# A minibinder on the strands of ApaG

The binder covers a surface of Protein ApaG, from Alphaproteobacteria, made mostly of β-strands and neighbouring loops, where aromatic and aliphatic side chains lie among charged ones. Every structure and binding outcome here is a computational prediction rather than a measurement.

The target sequence is: MSDAPEPIHVHVTTRYLAERSDPDHGRYAFSYTVEIRNDGKRPFQLLRRHWLVESDNGHKQEVSGEGVIGQQPRLEPGHSFRYSSWTLLQTPTGHMRGRYYWVDDQGNGFWAPVPPFFFEVPGTRVLN

The 77-residue starting binder is: SEEEILEAIERILRRMSPSTLEDLLDVLQRILASNDPSDSAFSEFLKEIIFLIMMILFDNGIHVAVPVAEREDERRQ

Modelled complex:
């Protein structure tokens, strides 16, 4: 395993939740699944998250909090952690980006960025 | 009935402040994460409450991203 400066890798996939959506009232529900892998040689604990969620109509919302899924998971070297979250958009497309705050077992902390990931209702036509 | 209970819960939730709803959401997420996966009925009920809170916050212009599931069967090295 590489000892790269950013040993935490984050991968996100998205899914439209048709059954929880109500397009006639501007509600588009999605899930996103985050997989986090520790490629480093030390354990890290996820302490905080910070998200920016943006609907394509320009509505932006900041989301922050401690941990994920009500927990502050500790991720051992070579291990992965996976969780799913829900989000609501005002438009059929949008995106999220953000960062997680990690701490090692000596109390040193760092922010790990999450590349932007996109939401899209599948097969959407412009029917305005 | 469950539908009547959820409607009553929604009425109560809509009287709560956004900060109180966010705190409750955090508590519900932690309960969901600690719940036995085989107890699917309780987990699904919690998820319905979580979604109600998300909709209320959304209606008030507050967008939240809400963790709802954890799989611990990830590859171990």
């Amino acid at each position: 395993m590489s000892d790269a400066p950013e040993p935490i890798h984050v991968h996100v996939t998205t899914r439209y939740l048709a059954e929880r959506s109500d397009p006639d009232h501007g509600r588009y529900a999605f899930s996103y699944t985050v997989e986090i892998r520790n490629d480093g040689k030390r354990p890290f604990q996820l302490l905080r998250r910070h998200w920016l969620v943006e609907s394509d109509n320009g509505h932006k919302q900041e989301v922050s909090g401690e941990g994920v899924i009500g927990q502050q998971p500790r991720l051992e070297p070579g291990h992965s952690f996976r969780y799913s979250s829900w989000t609501l958009l005002q438009t059929p497309t949008g995106h999220m980006r953000g960062r997680y705050y990690w701490v090692d077992d000596q109390g040193n902390g760092f922010w790990a960025p999450v590349p932007p990931f996109f939401f899209e209702v599948p097969g959407t036509r412009v029917l305005n | 009935s469950e539908e009547e209970i959820l409607e009553a819960i929604e009425r109560i939730l809509r009287r709560m402040s956004p900060s109180t709803l966010e705190d409750l959401l955090d508590v519900l997420q932690r309960i969901l994460a600690s719940n036995d996966p085989s107890d699917s009925a309780f987990s699904e009920f919690l998820k319905e409450i979580i979604f109600l809170i998300m909709m209320i916050l959304f209606d008030n212009g507050i967008h939240v991203a809400v963790p709802v599931a954890e799989r611990e069967d990830e590859r171990r090295q």

In the starting model, the binder's third helix lays K47, F51, M54, M55 and F58 across the target's R20, R27, W86 and L88. A loop and a strand follow, making backbone hydrogen bonds with the target's W86 and S84. Mutations are always in the binder, and each mutant is made from and compared with the incumbent, the best design so far.

## The binder's strand and tail

Could R71E/E74A cost the binder some of its grip on the target? No, the predicted grip stays about as before. Strand position 71 only grazes the target's R82 with either charge. Alanine at 74 gives up a salt bridge with that arginine and packing on the target's S80, but also ends a close approach to the like-charged target E35. These effects may cancel, or may all be small. The starting design remains the incumbent.

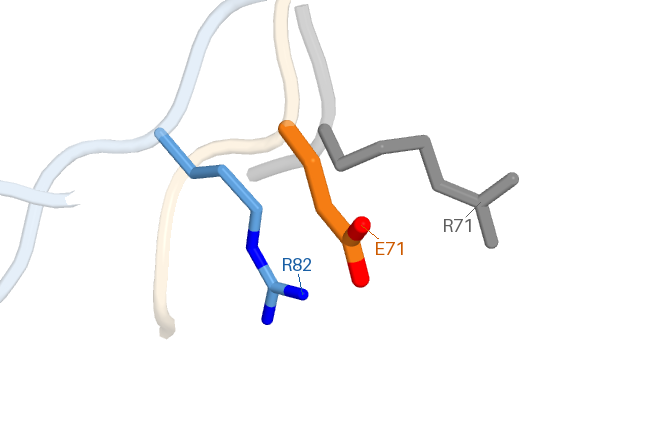
R71E beside the target's R82, with the old side chain gray, the new one orange and target residues blue. Dashes in these pictures mark polar contacts in a single prediction; the text counts only contacts that most of the models share.

True or false: R76Q would boost the binder's affinity. False; predicted affinity stays about level. The tail's arginine rests on the target's H79, whereas glutamine finds no steady partner. A few contacts shift elsewhere, but this one appears dispensable. The mutation is not kept.

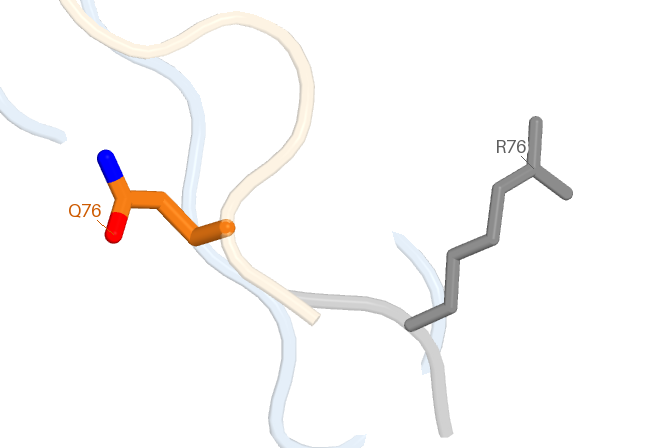
R76Q, with the old binder laid onto the new pose and no target residue near enough to draw.

## The third helix

Tell me whether F51Q/E70S gains or loses affinity. It is predicted to lose a great deal, and is discarded. In the incumbent, F51 lies against the target's R20, W86 and L88, while the strand's E70 scarcely reaches the target. Trading a hydrophobic ring for a polar amide is the likelier cause, but the mutations come together and the mutant has no reliable pose to inspect.

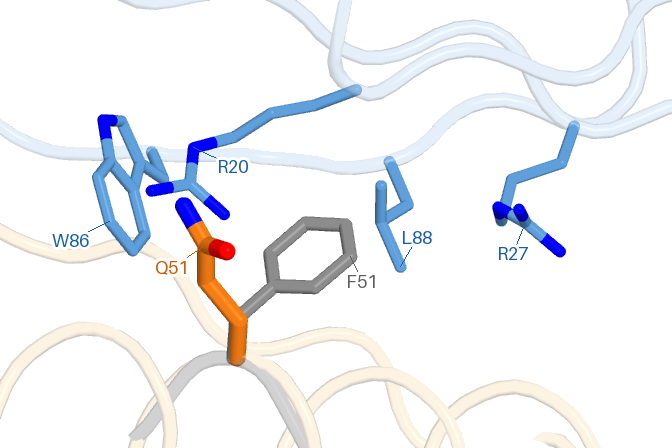
F51Q laid onto the earlier pose, among the target's R20, R27, W86 and L88.

How would binding shift if the binder took on M54Y/D73E? It is predicted to weaken, so the incumbent stands. The flexible M54 fits against the target's W86 and L88, and the strand's D73 has no lasting contact. A rigid tyrosine may fit that space poorly, though this is a guess, since the mutant cannot be placed with confidence.

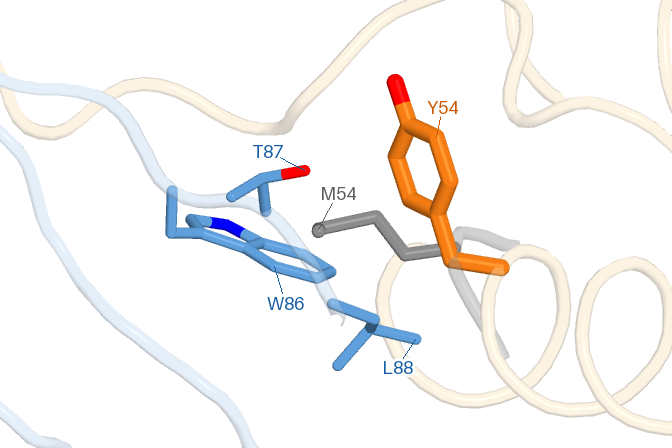
M54Y near the target's W86, T87 and L88.

## The second helix, loop and strand

Does D26E/Q77M leave binding intact? Yes, and it improves predicted binding. Position 26, in the second helix, makes no steady target contact before or after, and the tail's methionine loses glutamine's faint touch on the target's G78. Elsewhere, the binder's H63 gains packing on the target's H59, and its E74 loses the salt bridge with the target's R82. These contacts do not explain the gain. Both mutations enter the incumbent.

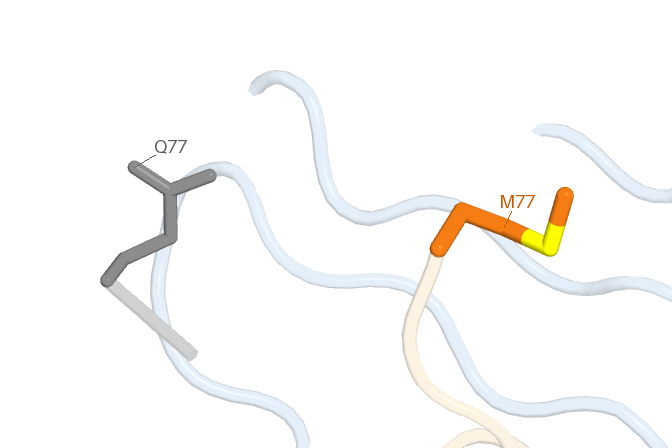
Q77M, with the old binder laid onto the new pose and no target residue close enough to show.

Could H63S/A69I/D73F/E74D cost the binder some of its grip? No, the modelled grip tightens, and all four are carried forward. In the loop, serine replaces histidine's contacts with the target's H59 and Q61 by a hydrogen bond to the backbone of its E62. In the strand, I69 pairs backbones with the target's S84 and packs along its S84, S85 and W86, where alanine hardly touched the target. Positions 73 and 74, previously unengaged, now pack on the target's P73 and F81 and hydrogen-bond to its H79, respectively.

The strand pairing also shifts, with the binder's E70 bonding to the target's S84 as the binder's V68 lets go. Larger hydrophobic side chains plausibly seat the strand better, but no single mutation can take the credit.

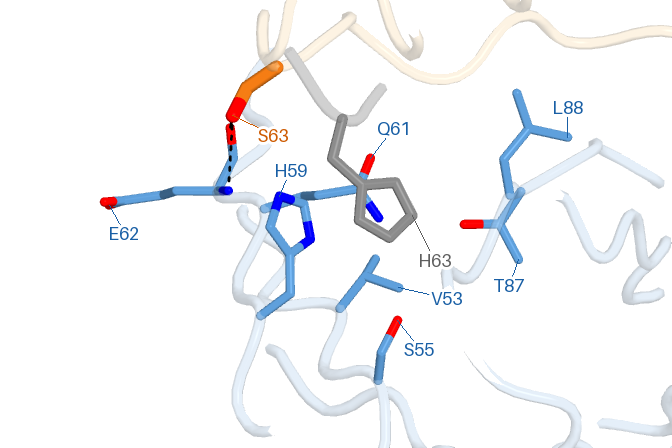
H63S with target residues including H59, Q61, E62 and L88.

True or false: R75G/M77Q would boost affinity. False; predicted affinity goes down, and the pair is dropped. In this incumbent, R75 forms a salt bridge with the target's E35 and backbone hydrogen bonds with its S80, and M77 now packs on the target's R37 and S80. Neither replacement holds a steady contact. Glycine's flexibility may fray the end of the strand, and losing the methionine may also matter.

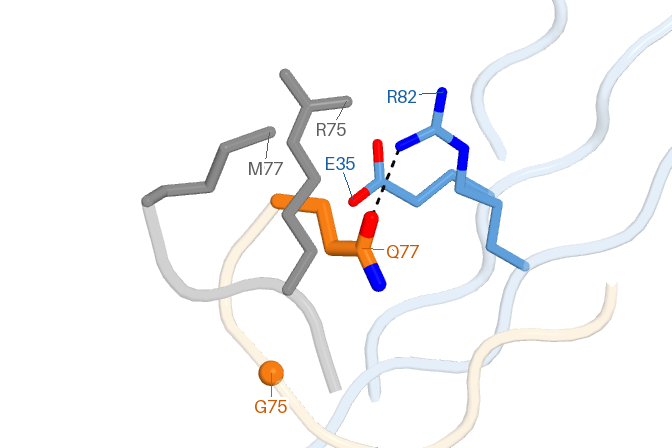
R75G and M77Q near the target's E35 and R82, with the old binder laid onto the new pose.

## The helices and their neighbouring segments

Tell me whether F51L gains or loses affinity. It loses heavily in the prediction and is rejected. Phenylalanine here spans the target's R20, A29, W86 and L88, whereas leucine reaches only R20 and W86. The binder's neighbouring I50 also comes away from that tryptophan. This single mutation suggests that being hydrophobic is not enough, and that the site needs the ring's breadth.

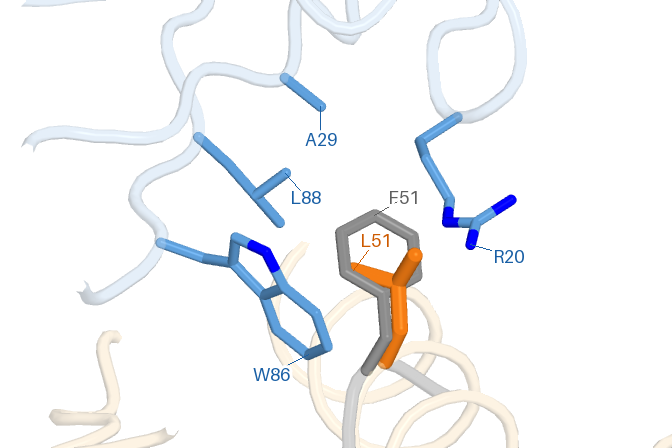
F51L among the target's R20, A29, W86 and L88.

How would binding shift with K47M/I50W/R75K/R76T? It is expected to weaken sharply, and none is retained. In the third helix, M47 preserves lysine's packing on the target's W86, but W50 loses isoleucine's. K75 gives up arginine's salt bridge and backbone bonds, while T76 still rests on the target's H79. The binder's F51 and M54 lose contacts too, so the bulky tryptophan may be unseating the helix, although its effect is not isolated.

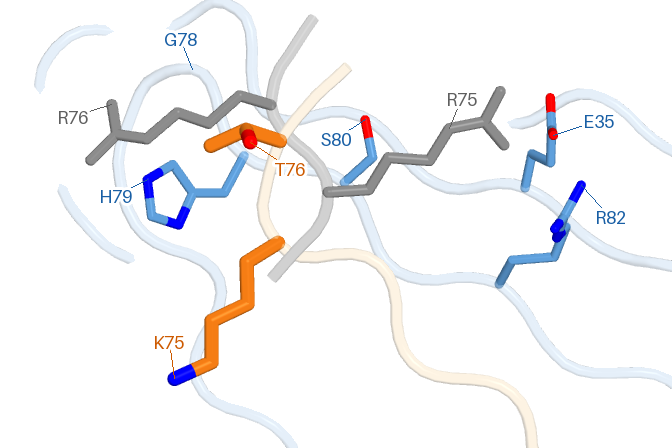
R75K and R76T beside the target's E35, G78, H79, S80 and R82.

Does Q29N/F51I leave binding intact? No, it severely impairs predicted binding, so the incumbent holds. Shortening the second helix's Q29 removes only a glancing contact with the target's I69. Isoleucine at 51 keeps the target's W86 but loses its R20, A29 and L88. Given the leucine result, the missing ring is the probable cause.

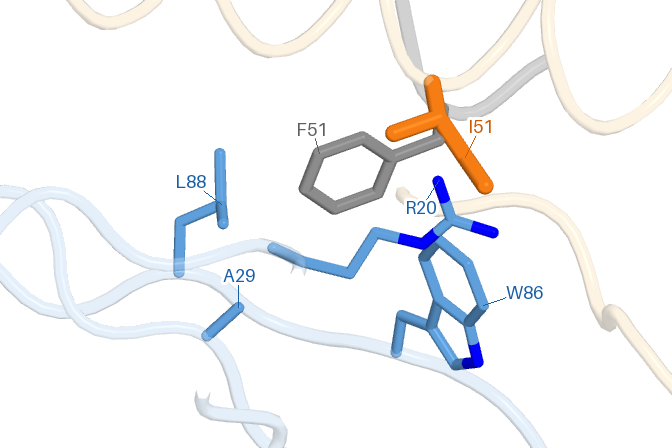
F51I with the target's R20, A29, W86 and L88.

Could A33G/E48L/S63E/A65I cost the binder some of its grip? Yes, the computed grip loosens greatly, and the mutant is set aside. Glycine, which tends to destabilize helices, loses alanine's light touch on the target's I69, and L48 cannot keep glutamate's salt bridge with the target's R20. In the loop, E63 gains a salt bridge with the target's R49 and hydrogen bonds to its Y32 and W51, while I65 packs on its R49, V68 and Y83. These contacts belong to a different pose, however, and may come at the expense of the original fit.

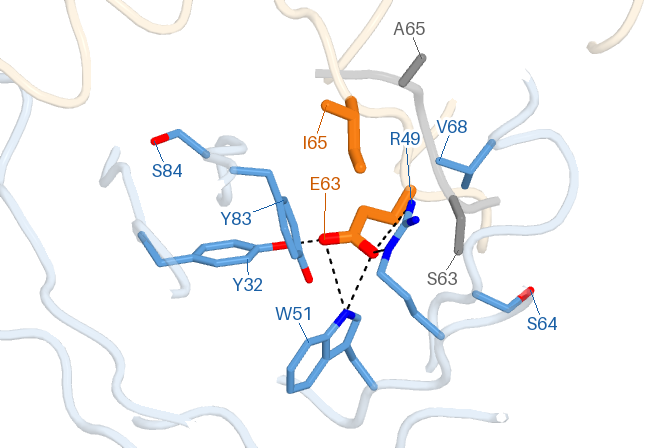
S63E and A65I near the target's Y32, R49, W51 and Y83, with the old binder laid onto the new pose.

## The loop and strand, with flanking helix positions

True or false: K47L/P67M/R71E/R76H would boost affinity. False; modelled affinity falls, and the incumbent is unchanged. L47 still lies on the target's W86, E71 gains a salt bridge and backbone pairing with the target's R82, and H76 slips off the target's H79. Methionine at 67 packs on the target's V68, I69 and Y83 but loses proline's backbone bond to its S85. The binder's V68 returns to its earlier pairing with the target's S84, so removing the rigid proline may favor a poorer strand alignment, though the other mutations could contribute.

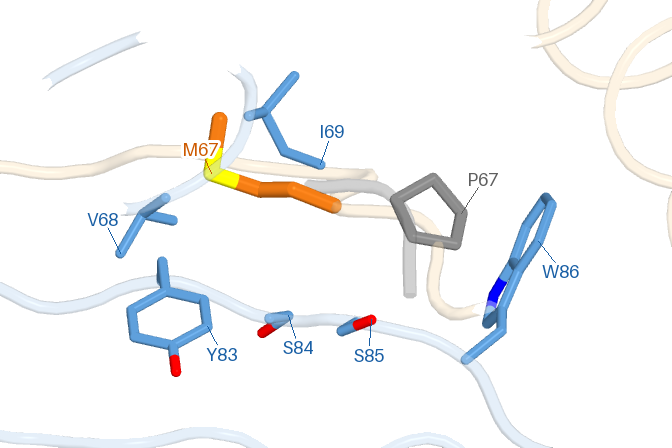
P67M beside the target's V68, I69 and Y83 through W86.

Tell me whether R75S gains or loses affinity. Neither; predicted affinity is about the same, and serine is not adopted. It retains the backbone bonds to the target's S80 and adds a side-chain hydrogen bond there. Both the attraction to the target's E35 and the repulsion from its R82 disappear. The salt bridge thus looks expendable, and is unlikely to explain the R75G/M77Q result by itself.

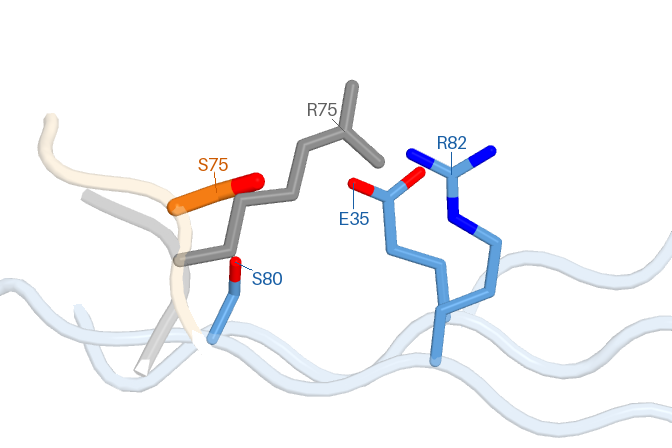
R75S near the target's E35, S80 and R82.

How would binding shift with M55K/R75K? It is predicted to hardly move, and the incumbent stays. In the third helix, K55 packs on the target's R27 as methionine does, despite the like charge, perhaps because its long hydrocarbon stem serves equally well. K75 trades arginine's contacts for packing and a backbone bond with the target's H79. Its tolerance here points toward other causes for the predicted drop with K47M/I50W/R75K/R76T.

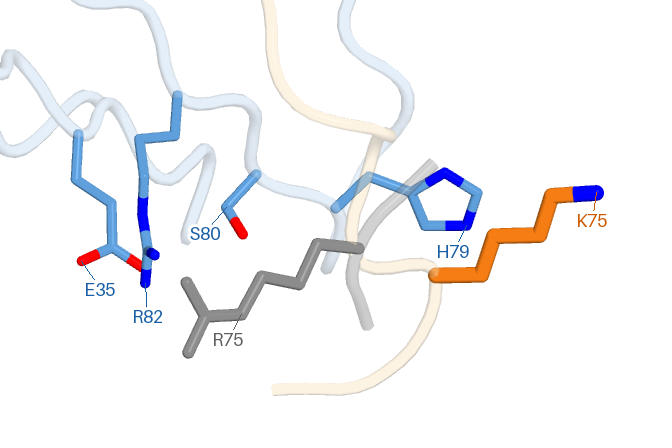
R75K with the target's E35, H79, S80 and R82.

Does V66Q leave binding intact? Yes, and predicted binding improves, making this the new incumbent. The loop's valine packs on the target's Y32, V63 and S85. Glutamine keeps the backbone bond to the target's R49, hydrogen-bonds to its Y32 and packs on its W51 and T87. A longer side chain with a polar tip appears to suit this site, where aromatic rings offer both packing surface and hydrogen-bonding groups.

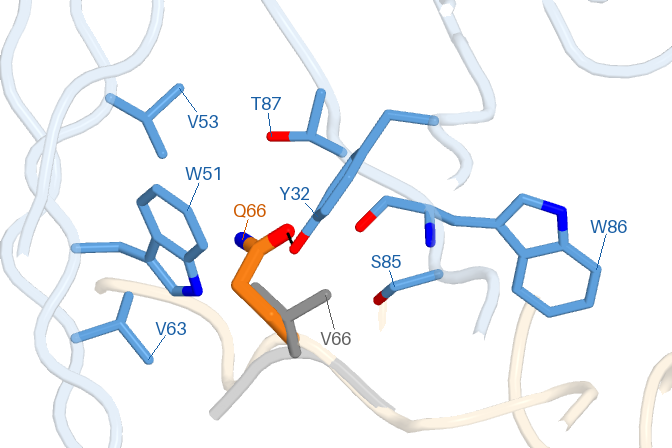
V66Q among target residues including Y32, W51, V63 and T87.

Could F58E/S63Q/I69T/E72F cost the binder some of its grip? Yes, the predicted grip loosens drastically, and all four are discarded. In the incumbent, F58 lies against the target's R27, Q61, L88, L89 and Q90, and S63 bonds to the backbone of its E62. The binder's I69 packs from the target's S84 to W86, and its E72 pairs with the target's R82 through backbone and charge. Making two hydrophobic anchors polar is a plausible cause, but no trustworthy pose emerges and the effects cannot be separated.

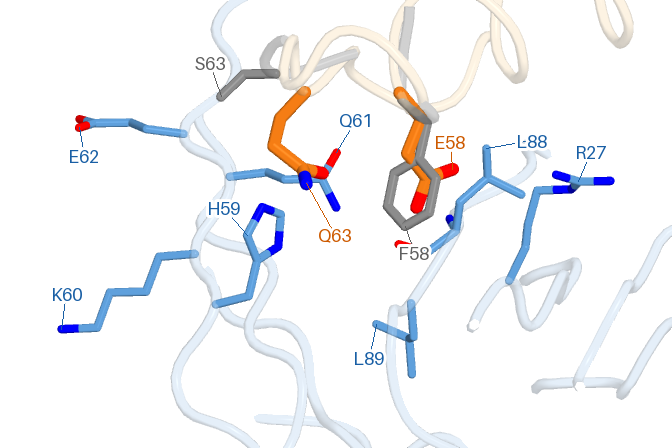
F58E and S63Q laid onto the earlier pose, near target residues including R27, Q61, E62 and L88.

## The second helix and the strand

True or false: R30T would boost affinity. False; computed affinity stays roughly level, and arginine remains. It packs from the second helix onto the target's I69, which the shorter threonine only brushes. That contact seems to contribute little.

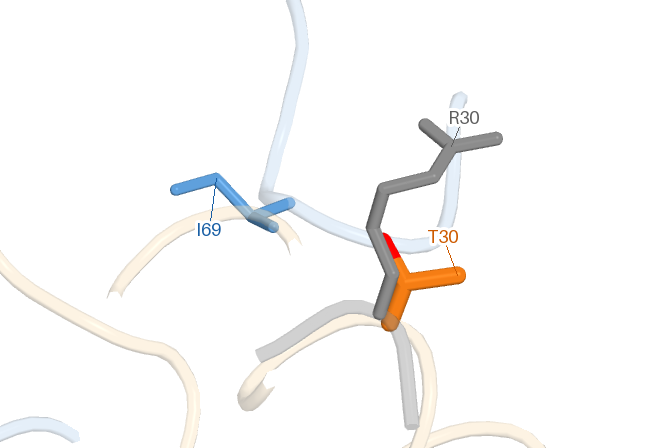
R30T beside the target's I69.

Tell me whether E70A gains or loses affinity. Neither; predicted affinity is essentially unchanged, and the mutation is not kept. Alanine makes the same backbone pairing with the target's S84 as glutamate, so this strand position apparently works through its main chain. That also supports F51Q as the main cause of the predicted loss with F51Q/E70S.

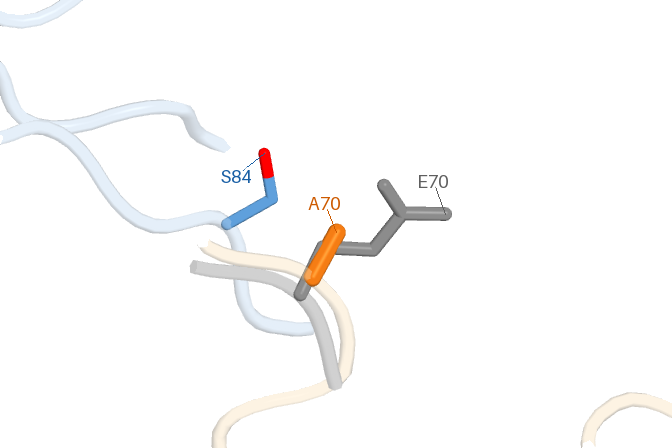
E70A next to the target's S84.

## What the target wants

The best design is the starting binder with D26E/H63S/V66Q/A69I/D73F/E74D/Q77M. It is predicted to bind far better than the start, with a confidently modelled interface.

Its sequence is: SEEEILEAIERILRRMSPSTLEDLLEVLQRILASNDPSDSAFSEFLKEIIFLIMMILFDNGISVAQPVIEREFDRRM

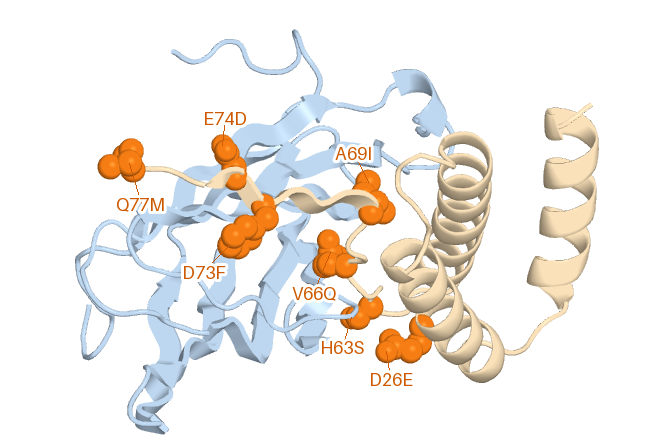
The whole final complex, with the target pale blue, the binder pale orange and side chains that differ from the start as orange spheres.

The predictions favor a hydrophobic helix face over the target's W86 and L88. Phenylalanine at binder position 51 has the clearest support, since every mutant replacing it fares far worse. The binder's I50, M54 and F58 also look worth keeping, as does E48 opposite the target's R20, though these are changed only in combinations.

In the binder's loop, they favor glutamine at 66, reaching the target's Y32 and W51, and tentatively serine at 63 and proline at 67. Beyond it, they favor a strand paired with the target's S84, R82 and S80, carrying hydrophobic side chains at 69 and 73, which arrive together in one improved mutant. Binder positions 30, 70, 75 and 76 tolerate smaller side chains, and added salt bridges are no guarantee of better predicted binding.

The predictions argue against aliphatic or polar substitutes for the binder's F51. More tentatively, they argue against bulky aromatics at 50 and 54, charge at 58, glycine at 75, and loop mutations that gain contacts while disturbing the pose or the strand pairing.